Engineer: The surface this nanobody covers is a mixed patch of helix, strand and loop on a FeoA family protein from Dethiosulfovibrio. The target and the starting binder, each numbered sequentially from its first residue, are:
Target: MQNSRSMSICPSGTKGLVLVIDGGNCMRNRLADMGVFPGALVEVLRNEGGPVLLKVGSGRLALGRQMAERIMIA
Starting nanobody: QVQLVESGGGLVQAGGSLKVSCAASGRTVSSFTMAWFRQAPGKEREFVSGINRDGSTFYADSVKGRFTISRDNTKNTVSLQMDSLKPEDTAVYYCAATTIRYLGPFPERDFDYWGQGTQVTVSS

This is the structural model for those sequences.
Amino acid sequence: MQNSRSMSICPSGTKGLVLVIDGGNCMRNRLADMGVFPGALVEVLRNEGGPVLLKVGSGRLALGRQMAERIMIA
Amino acid sequence: QVQLVESGGGLVQAGGSLKVSCAASGRTVSSFTMAWFRQAPGKEREFVSGINRDGSTFYADSVKGRFTISRDNTKNTVSLQMDSLKPEDTAVYYCAATTIRYLGPFPERDFDYWGQGTQVTVSS
Repeated sequence: MQNSRSMSICPSGTKGLVLVIDGGNCMRNRLADMGVFPGALVEVLRNEGGPVLLKVGSGRLALGRQMAERIMIA
Repeated sequence: QVQLVESGGGLVQAGGSLKVSCAASGRTVSSFTMAWFRQAPGKEREFVSGINRDGSTFYADSVKGRFTISRDNTKNTVSLQMDSLKPEDTAVYYCAATTIRYLGPFPERDFDYWGQGTQVTVSS
């Protein structure tokens, strides 16, 4: 069993690969346009109850909690 | 160094329209997520509308269908067209910028650059 978990519970400093996005094609396409897709490396910069702040490539992306809940990280 | 200067505020009657603009200097507006926040007397500052670097737009529920955010890269401005104005829209409107992109809420703590604000007053 891989140590996977929802992005919404990953603390600041978590670095991991996106494993799966549990959402429809529209949600997955929007996330992919922002660099979040299976196999992408992300770093959680802030997760304090509000939006989750990520480092994705050279940029930063903030996600609402409902969207973050649907993203599994290894 | 980025400076943001709002303009276009004023007094308008309920049901009227007003356009506020934010001129940026130092760097292009297209390199930022730009947002409008507002603060009414005695209330916390709240998000109104935002436009990500890719041009995607977001609106607070209270202004959806009435307000339109737009960006003009040639003039290096971001504007907020406000239609069907109500007395509860009365506030100081602030332009703000960040390099973060958003899918979801735009918390003000993430915005690094702020203008001084422009007053919008809607009379009944």
What does the binder meet there?

Analyst: Two kinds of ground. One is greasy: the target's Leu31, Met34 and Met67 on helices, and Leu53, Leu61, Ala62 and Leu63 on strands. The other is polar: Arg46 and Arg60 on strands, and Glu48 in a loop beside Pro51. The binder's long CDR3 loop does most of the work. All of this, structures and binding effects alike, is estimated by modelling and still untested by experiment. Each design changes the best design so far, and replaces it only if it is predicted to bind better.

Engineer: Start in the middle of CDR3. How should p.Ile100Gln + p.Arg101Ile be ranked against the starting design in binding the target?

Analyst: Far below it, by prediction, so the start stays. Ile100 lies against the target's Leu53, Arg60, Leu61 and Ala62. Arg101 covers Met34 and hydrogen-bonds to its backbone, while its own backbone pairs with Arg60 and Ala62. The model finds no reliable placement for the variant, so its new contacts can't be read. Plausibly, polar glutamine suits the greasy strand residues poorly, but the two mutations can't be separated.

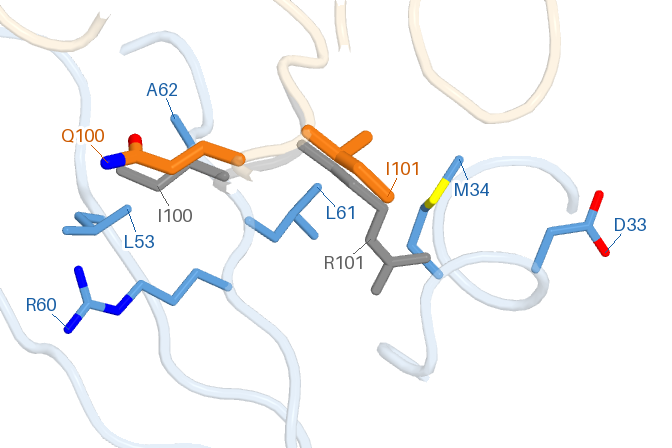
Close-up of p.Ile100Gln and p.Arg101Ile, old side chains gray and new ones orange, with the target's Asp33, Met34, Leu53, Arg60, Leu61 and Ala62 in blue. Throughout, dashed lines are the polar contacts of just the one model drawn; some don't hold up in repeat predictions, and the text doesn't count them.

Engineer: Does p.Ile100Val + p.Tyr102Phe, also in CDR3, bind the target less well than the best design so far?

Analyst: No, it is predicted to bind better, and both mutations are carried forward. Val100 still covers Leu53, Arg60 and Leu61 but gives up Ala62; Phe102 stays against Ala62, as Tyr102 did. Contacts alone don't explain the gain. One inference is that phenylalanine, without tyrosine's hydroxyl, is more at ease beside Ala62.

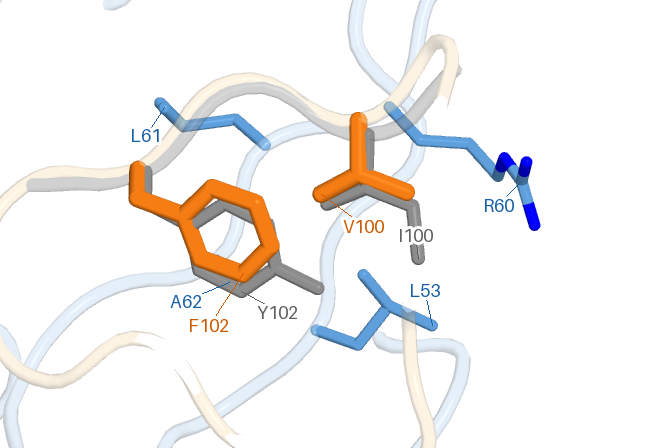
Close-up of p.Ile100Val and p.Tyr102Phe with the target's Leu53, Arg60, Leu61 and Ala62.

Engineer: Next door, does p.Thr99Glu compromise recognition of the target?

Analyst: No, predicted recognition is about the same, so the best design so far keeps Thr99. Threonine hydrogen-bonds to the target's Arg60; glutamate only grazes it. Perhaps its negative charge near that arginine offsets the lost hydrogen bond.

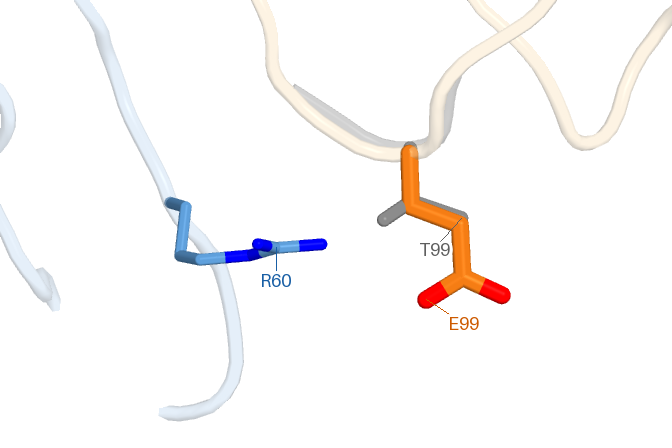
Close-up of p.Thr99Glu with the target's Arg60.

Engineer: Further along CDR3, how should p.Pro105Asn + p.Asp110Glu rank against the best design so far?

Analyst: Far below it, in the computed ranking; neither mutation is kept. Pro105 rests on the target's Pro51, and Asp110 forms a salt bridge with Arg46. Glutamate keeps the charge on a longer side chain, while asparagine lacks proline's rigid ring, which may matter. The variant has no dependable modelled position, so the blame can't be divided.

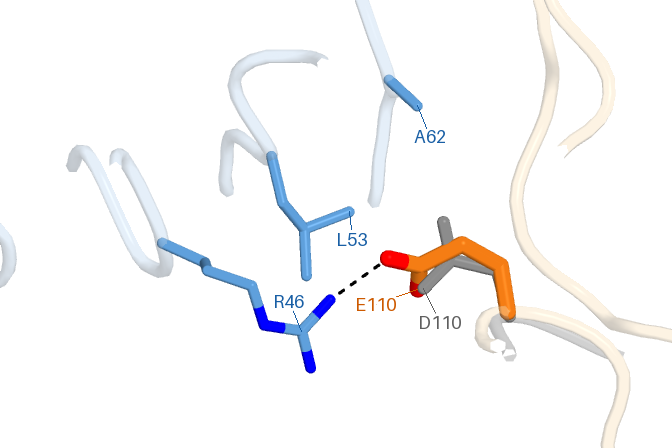
Close-up of p.Asp110Glu with the target's Arg46, Leu53 and Ala62.

Engineer: Does p.Thr99Ser + p.Leu103Lys, again in CDR3, bind less well than the best design so far?

Analyst: Yes, far less well, by prediction, and it is dropped. Leu103 sits among the target's Arg30, Leu31, Met34, Leu63 and Met67, and its backbone pairs with Ala62 and Gly64. A charged lysine probably fits that greasy pocket badly, with Arg30 close by. Serine keeps threonine's hydroxyl, but the model is too uncertain to show what either residue does.

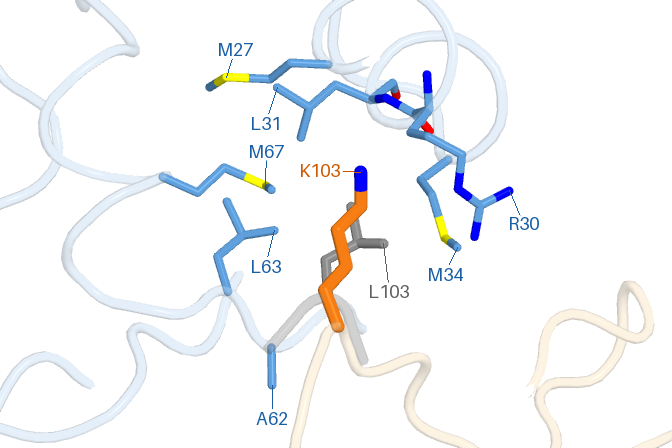
Close-up of p.Leu103Lys, laid onto the earlier design's pose, with the target's Met27, Arg30, Leu31, Met34, Ala62, Leu63 and Met67.

Engineer: Does p.Thr98Val + p.Phe102Tyr compromise recognition of the target?

Analyst: Yes, severely, the predictions say; Thr98 and Phe102 remain. Thr98, early in CDR3, makes only slight contact with Arg60, and Phe102 lies on Ala62. Tyrosine brings back a hydroxyl that may be unwelcome there, but valine changes at the same time and the variant's placement is unclear.

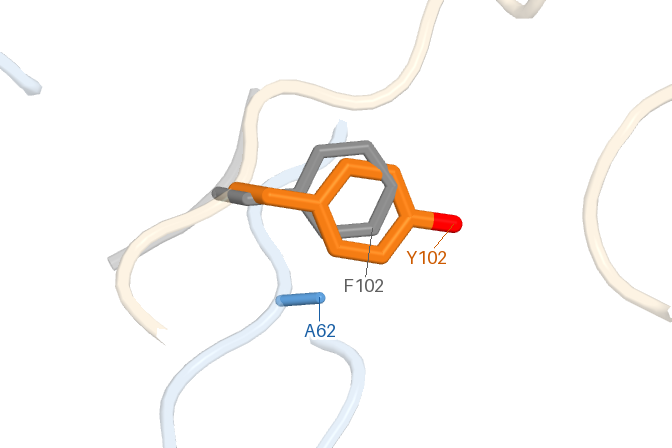
Close-up of p.Phe102Tyr with the target's Ala62.

Engineer: Bring in CDR2. How should p.Asp54Asn + p.Thr98Pro be ranked against the best design so far?

Analyst: Far below, as modelled, so nothing changes. Asp54, in CDR2, lightly meets the target's Arg30 and Met34, and Thr98 lightly meets Arg60. Asparagine removes a negative charge near Arg30, a possible cost. Such light contacts don't account for so large a drop, and no trustworthy pose shows what replaces them.

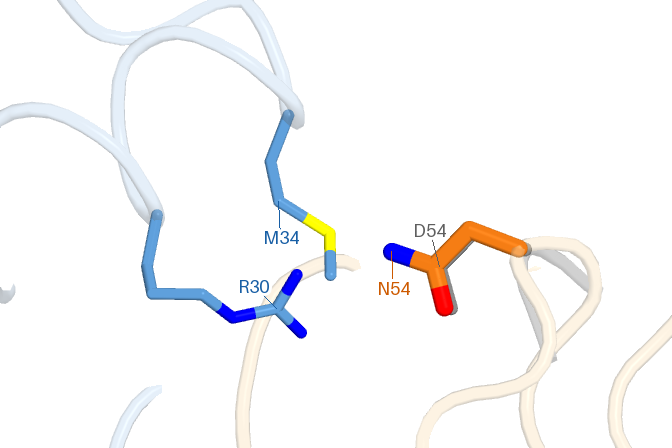
Close-up of p.Asp54Asn, laid onto the earlier design's pose, with the target's Arg30 and Met34.

Engineer: Does p.Thr98Asn + p.Leu103Asn bind the target less well than the best design so far?

Analyst: Yes, the prediction is far weaker binding, and both are discarded. Thr98 contributes little, whereas Leu103 fills the pocket around Leu31, Met34, Leu63 and Met67. Asparagine is polar there, a likely mismatch. Still, both positions change together, and the modelled complex is not settled.

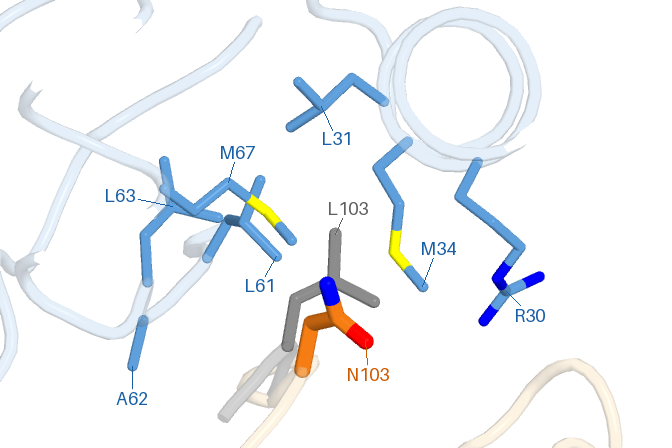
Close-up of p.Leu103Asn, laid onto the earlier design's pose, with the target's Arg30, Leu31, Met34, Leu61, Ala62, Leu63 and Met67.

Engineer: Does p.Phe102Tyr + p.Gly104Asp, either side of Leu103, compromise recognition?

Analyst: Yes, predicted recognition falls far, and the best design so far stands. Phe102 covers Ala62; Gly104 just brushes the target's Gly64. Aspartate puts a charged side chain where there was none, which may crowd the site. With no clear pose, its effect can't be told from tyrosine's.

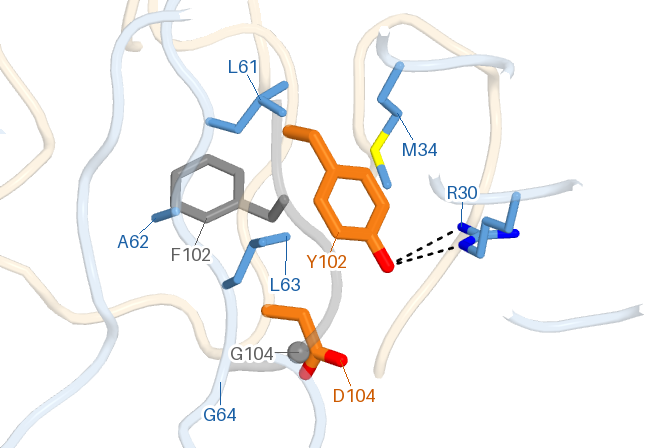
Close-up of p.Phe102Tyr and p.Gly104Asp with the target's Arg30, Met34, Leu61, Ala62, Leu63 and Gly64.

Engineer: Now p.Thr99Gly + p.Asp112Ser, the second near the end of CDR3. Where does it rank against the best design so far?

Analyst: Far below it, by prediction; both original residues stay. Thr99 hydrogen-bonds to Arg60 and Asp112 forms a salt bridge with it. Neither glycine nor serine holds a lasting contact with the target. Since p.Thr99Glu cost nothing noticeable, losing the acid at 112 is the likelier cause, though no variant isolates it.

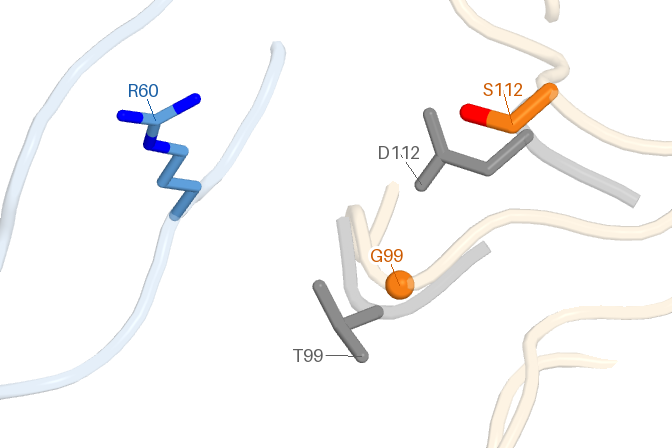
Close-up of p.Thr99Gly and p.Asp112Ser with the target's Arg60.

Engineer: A subtler one: does p.Leu103Ile bind the target less well than the best design so far?

Analyst: Yes, less well, by prediction, though the drop is smaller than for the other variants at 103. Leucine stays. Isoleucine keeps every contact leucine has, including the backbone pairing with Ala62 and Gly64, and adds Leu61. The contacts therefore don't explain the loss; isoleucine's different branching may fill the pocket less comfortably.

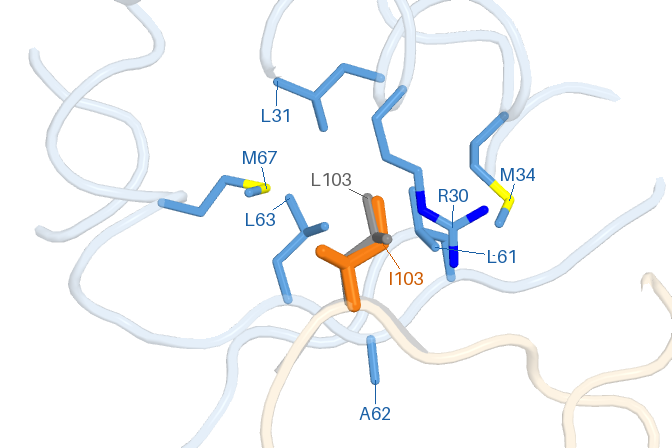
Close-up of p.Leu103Ile with the target's Arg30, Leu31, Met34, Leu61, Ala62, Leu63 and Met67.

Engineer: Does p.Thr98Ser + p.Phe102Trp compromise recognition of the target?

Analyst: Yes, heavily, according to the models, and neither is adopted. Phe102 lies against Ala62, and Thr98 skims Arg60. Tryptophan is aromatic too but bulkier, perhaps too large for this spot. Serine changes alongside it, and the variant's contacts remain unresolved.

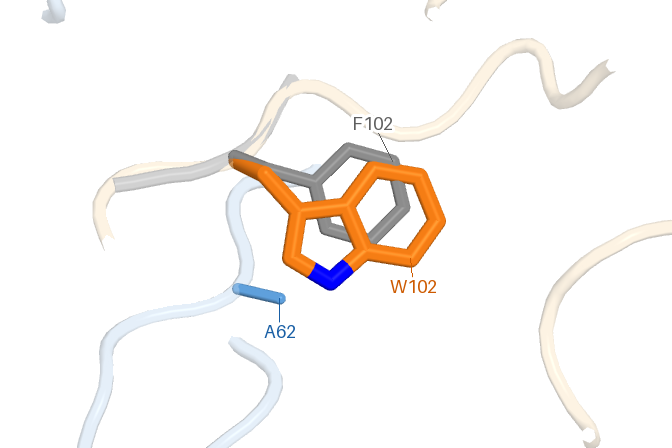
Close-up of p.Phe102Trp with the target's Ala62.

Engineer: How should p.Asn52Gln + p.Pro107Asp, one in CDR2 and one in CDR3, be ranked against the best design so far?

Analyst: Above it, in the predictions, and both are carried forward. Asn52 had a faint contact with Met34, which Gln52 lacks. Asp107 stays against Pro51, as Pro107 did. Neither observation explains the gain. An acid may suit a region containing Arg46, but no contact between the two is seen, and credit can't be split.

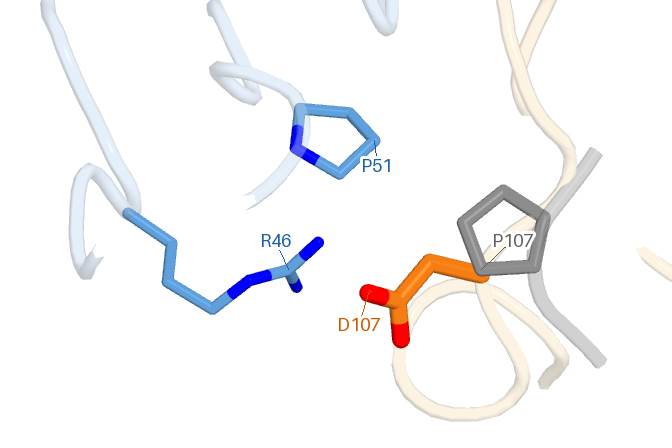
Close-up of p.Pro107Asp with the target's Arg46 and Pro51.

Engineer: Back to the salt bridge with Arg46. Does p.Asp110Tyr bind less well than the best design so far?

Analyst: No, it is predicted to bind better, and Tyr110 is carried forward. The salt bridge goes, but tyrosine spreads over the target's Arg46, Pro51, Leu53 and Ala62, and its side chain hydrogen-bonds to Pro51's backbone. The likely reason is size: a large aromatic ring covers more than a small acid. This mutation is made alone, so the predicted gain is its own.

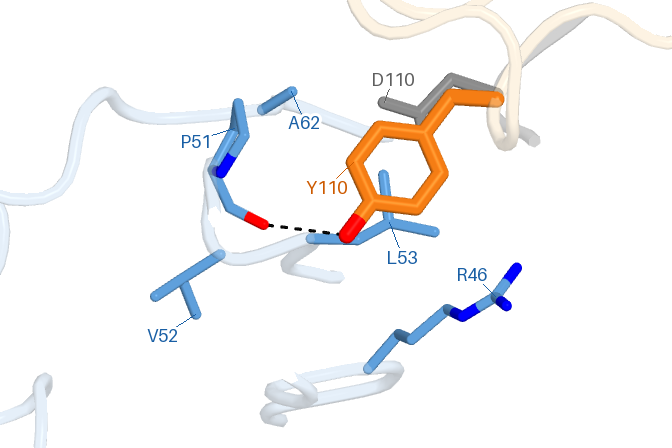
Close-up of p.Asp110Tyr with the target's Arg46, Pro51, Val52, Leu53 and Ala62.

Engineer: Does p.Val100Ile + p.Phe102Tyr, which restores both starting residues, compromise recognition?

Analyst: Yes, predicted recognition is far poorer, so Val100 and Phe102 stay. Yet the listed contacts are unchanged: residue 100 still covers Leu53, Arg60, Leu61 and Ala62, and residue 102 still covers Ala62. The contacts offer no explanation, but the result agrees with the earlier gain from the reverse pair.

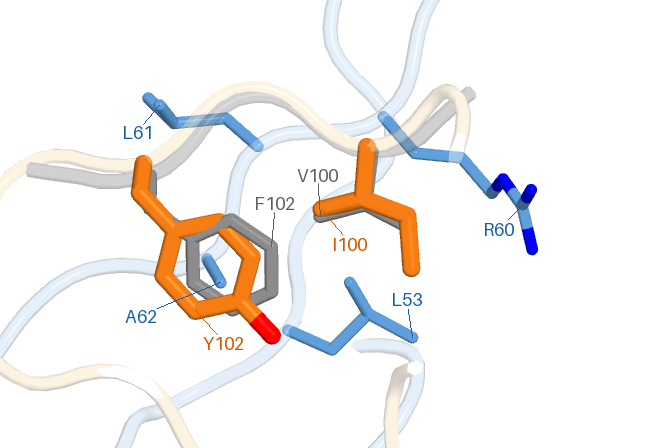
Close-up of p.Val100Ile and p.Phe102Tyr with the target's Leu53, Arg60, Leu61 and Ala62.

Engineer: How should p.Val100Gln + p.Arg109Gln rank against the best design so far?

Analyst: Far below it, by prediction, and it is set aside. Gln100 keeps Leu53 and Arg60 but loses Leu61 and Ala62, as might be expected of a polar side chain on greasy ground. Gln109 keeps Arg109's side-chain hydrogen bond to Gly49's backbone and adds one from its own backbone to Arg46. Elsewhere, Thr99 loses its hydrogen bond to Arg60, and Leu103 its contact with Leu61.

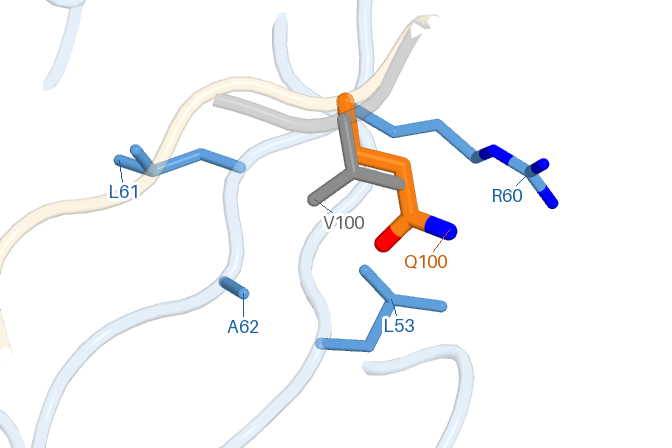
Close-up of p.Val100Gln with the target's Leu53, Arg60, Leu61 and Ala62.

Engineer: And p.Val100Leu + p.Arg109Lys: does it bind less well than the best design so far?

Analyst: Yes, far less well, as computed; valine and arginine stay. Leu100 also loses Leu61 and Ala62. Lys109 gives up the hydrogen bond to Gly49's backbone for glancing contact with Arg46 and Glu48, so positive charge alone is probably not enough at 109. Arg101's backbone bond to Arg60 and Asp112's salt bridge with Arg60 vanish too.

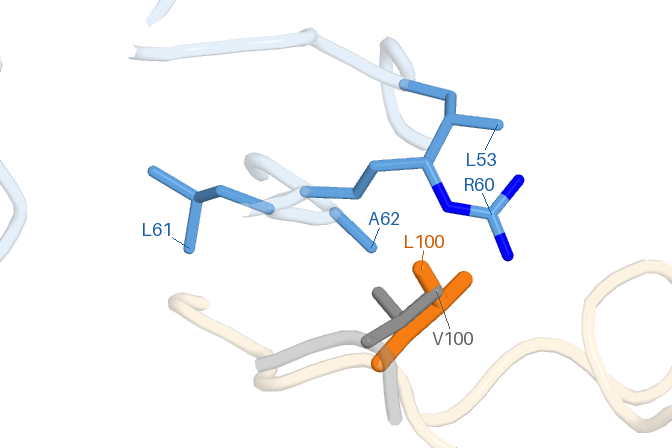
Close-up of p.Val100Leu with the target's Leu53, Arg60, Leu61 and Ala62.

Engineer: Does p.Pro105Ile + p.Tyr110Trp compromise recognition of the target?

Analyst: Yes, the predicted loss is large, and both are rejected. Pro105 sits on Pro51, while Tyr110 covers Arg46, Pro51, Leu53 and Ala62 and bonds to Pro51's backbone. Tryptophan is aromatic but larger, which may not suit a site that tyrosine already fills. Isoleucine changes too, and the model gives no firm arrangement to judge by.

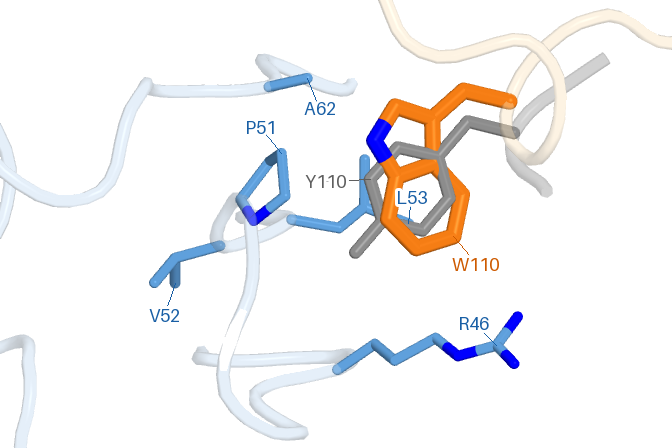
Close-up of p.Tyr110Trp with the target's Arg46, Pro51, Val52, Leu53 and Ala62.

Engineer: Which design is the overall best, then?

Analyst: The one carrying p.Asn52Gln + p.Ile100Val + p.Tyr102Phe + p.Pro107Asp + p.Asp110Tyr, predicted to bind far better than the start.
Final nanobody: QVQLVESGGGLVQAGGSLKVSCAASGRTVSSFTMAWFRQAPGKEREFVSGIQRDGSTFYADSVKGRFTISRDNTKNTVSLQMDSLKPEDTAVYYCAATTVRFLGPFDERYFDYWGQGTQVTVSS

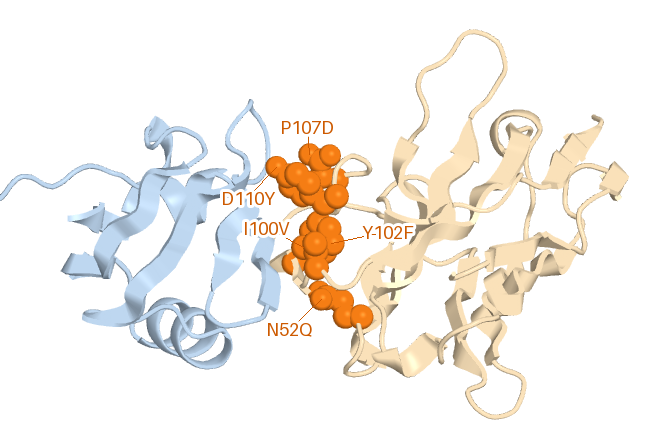
The whole final complex, target pale blue and binder pale orange, with the side chains that differ from the start as orange spheres.

Engineer: What does this target want from a binder?

Analyst: The predictions favor a CDR3 that matches greasy to greasy and keeps its polar anchors. At 103 they favor leucine: isoleucine alone is predicted to be worse, and lysine and asparagine, each tested with a partner, far worse. At 100 they favor valine, and at 102 phenylalanine, though every test there was paired. At 110, tyrosine's advantage over aspartate is isolated; glutamate and tryptophan fared badly only alongside changes to Pro105, which is itself best left alone.

For the polar anchors, they favor Asp112 facing the target's Arg60 and Arg109 reaching Gly49's backbone, both on paired evidence. Position 99 is more forgiving, since threonine and glutamate come out level. Asp107 is favored only together with Gln52.

As for what to avoid, polar or charged side chains in the pocket around Leu31, Met34 and Met67 look costly. So do changes at Thr98, Arg101, Gly104 and Asp54, but each was tried only with another mutation, so those are cautions rather than rules.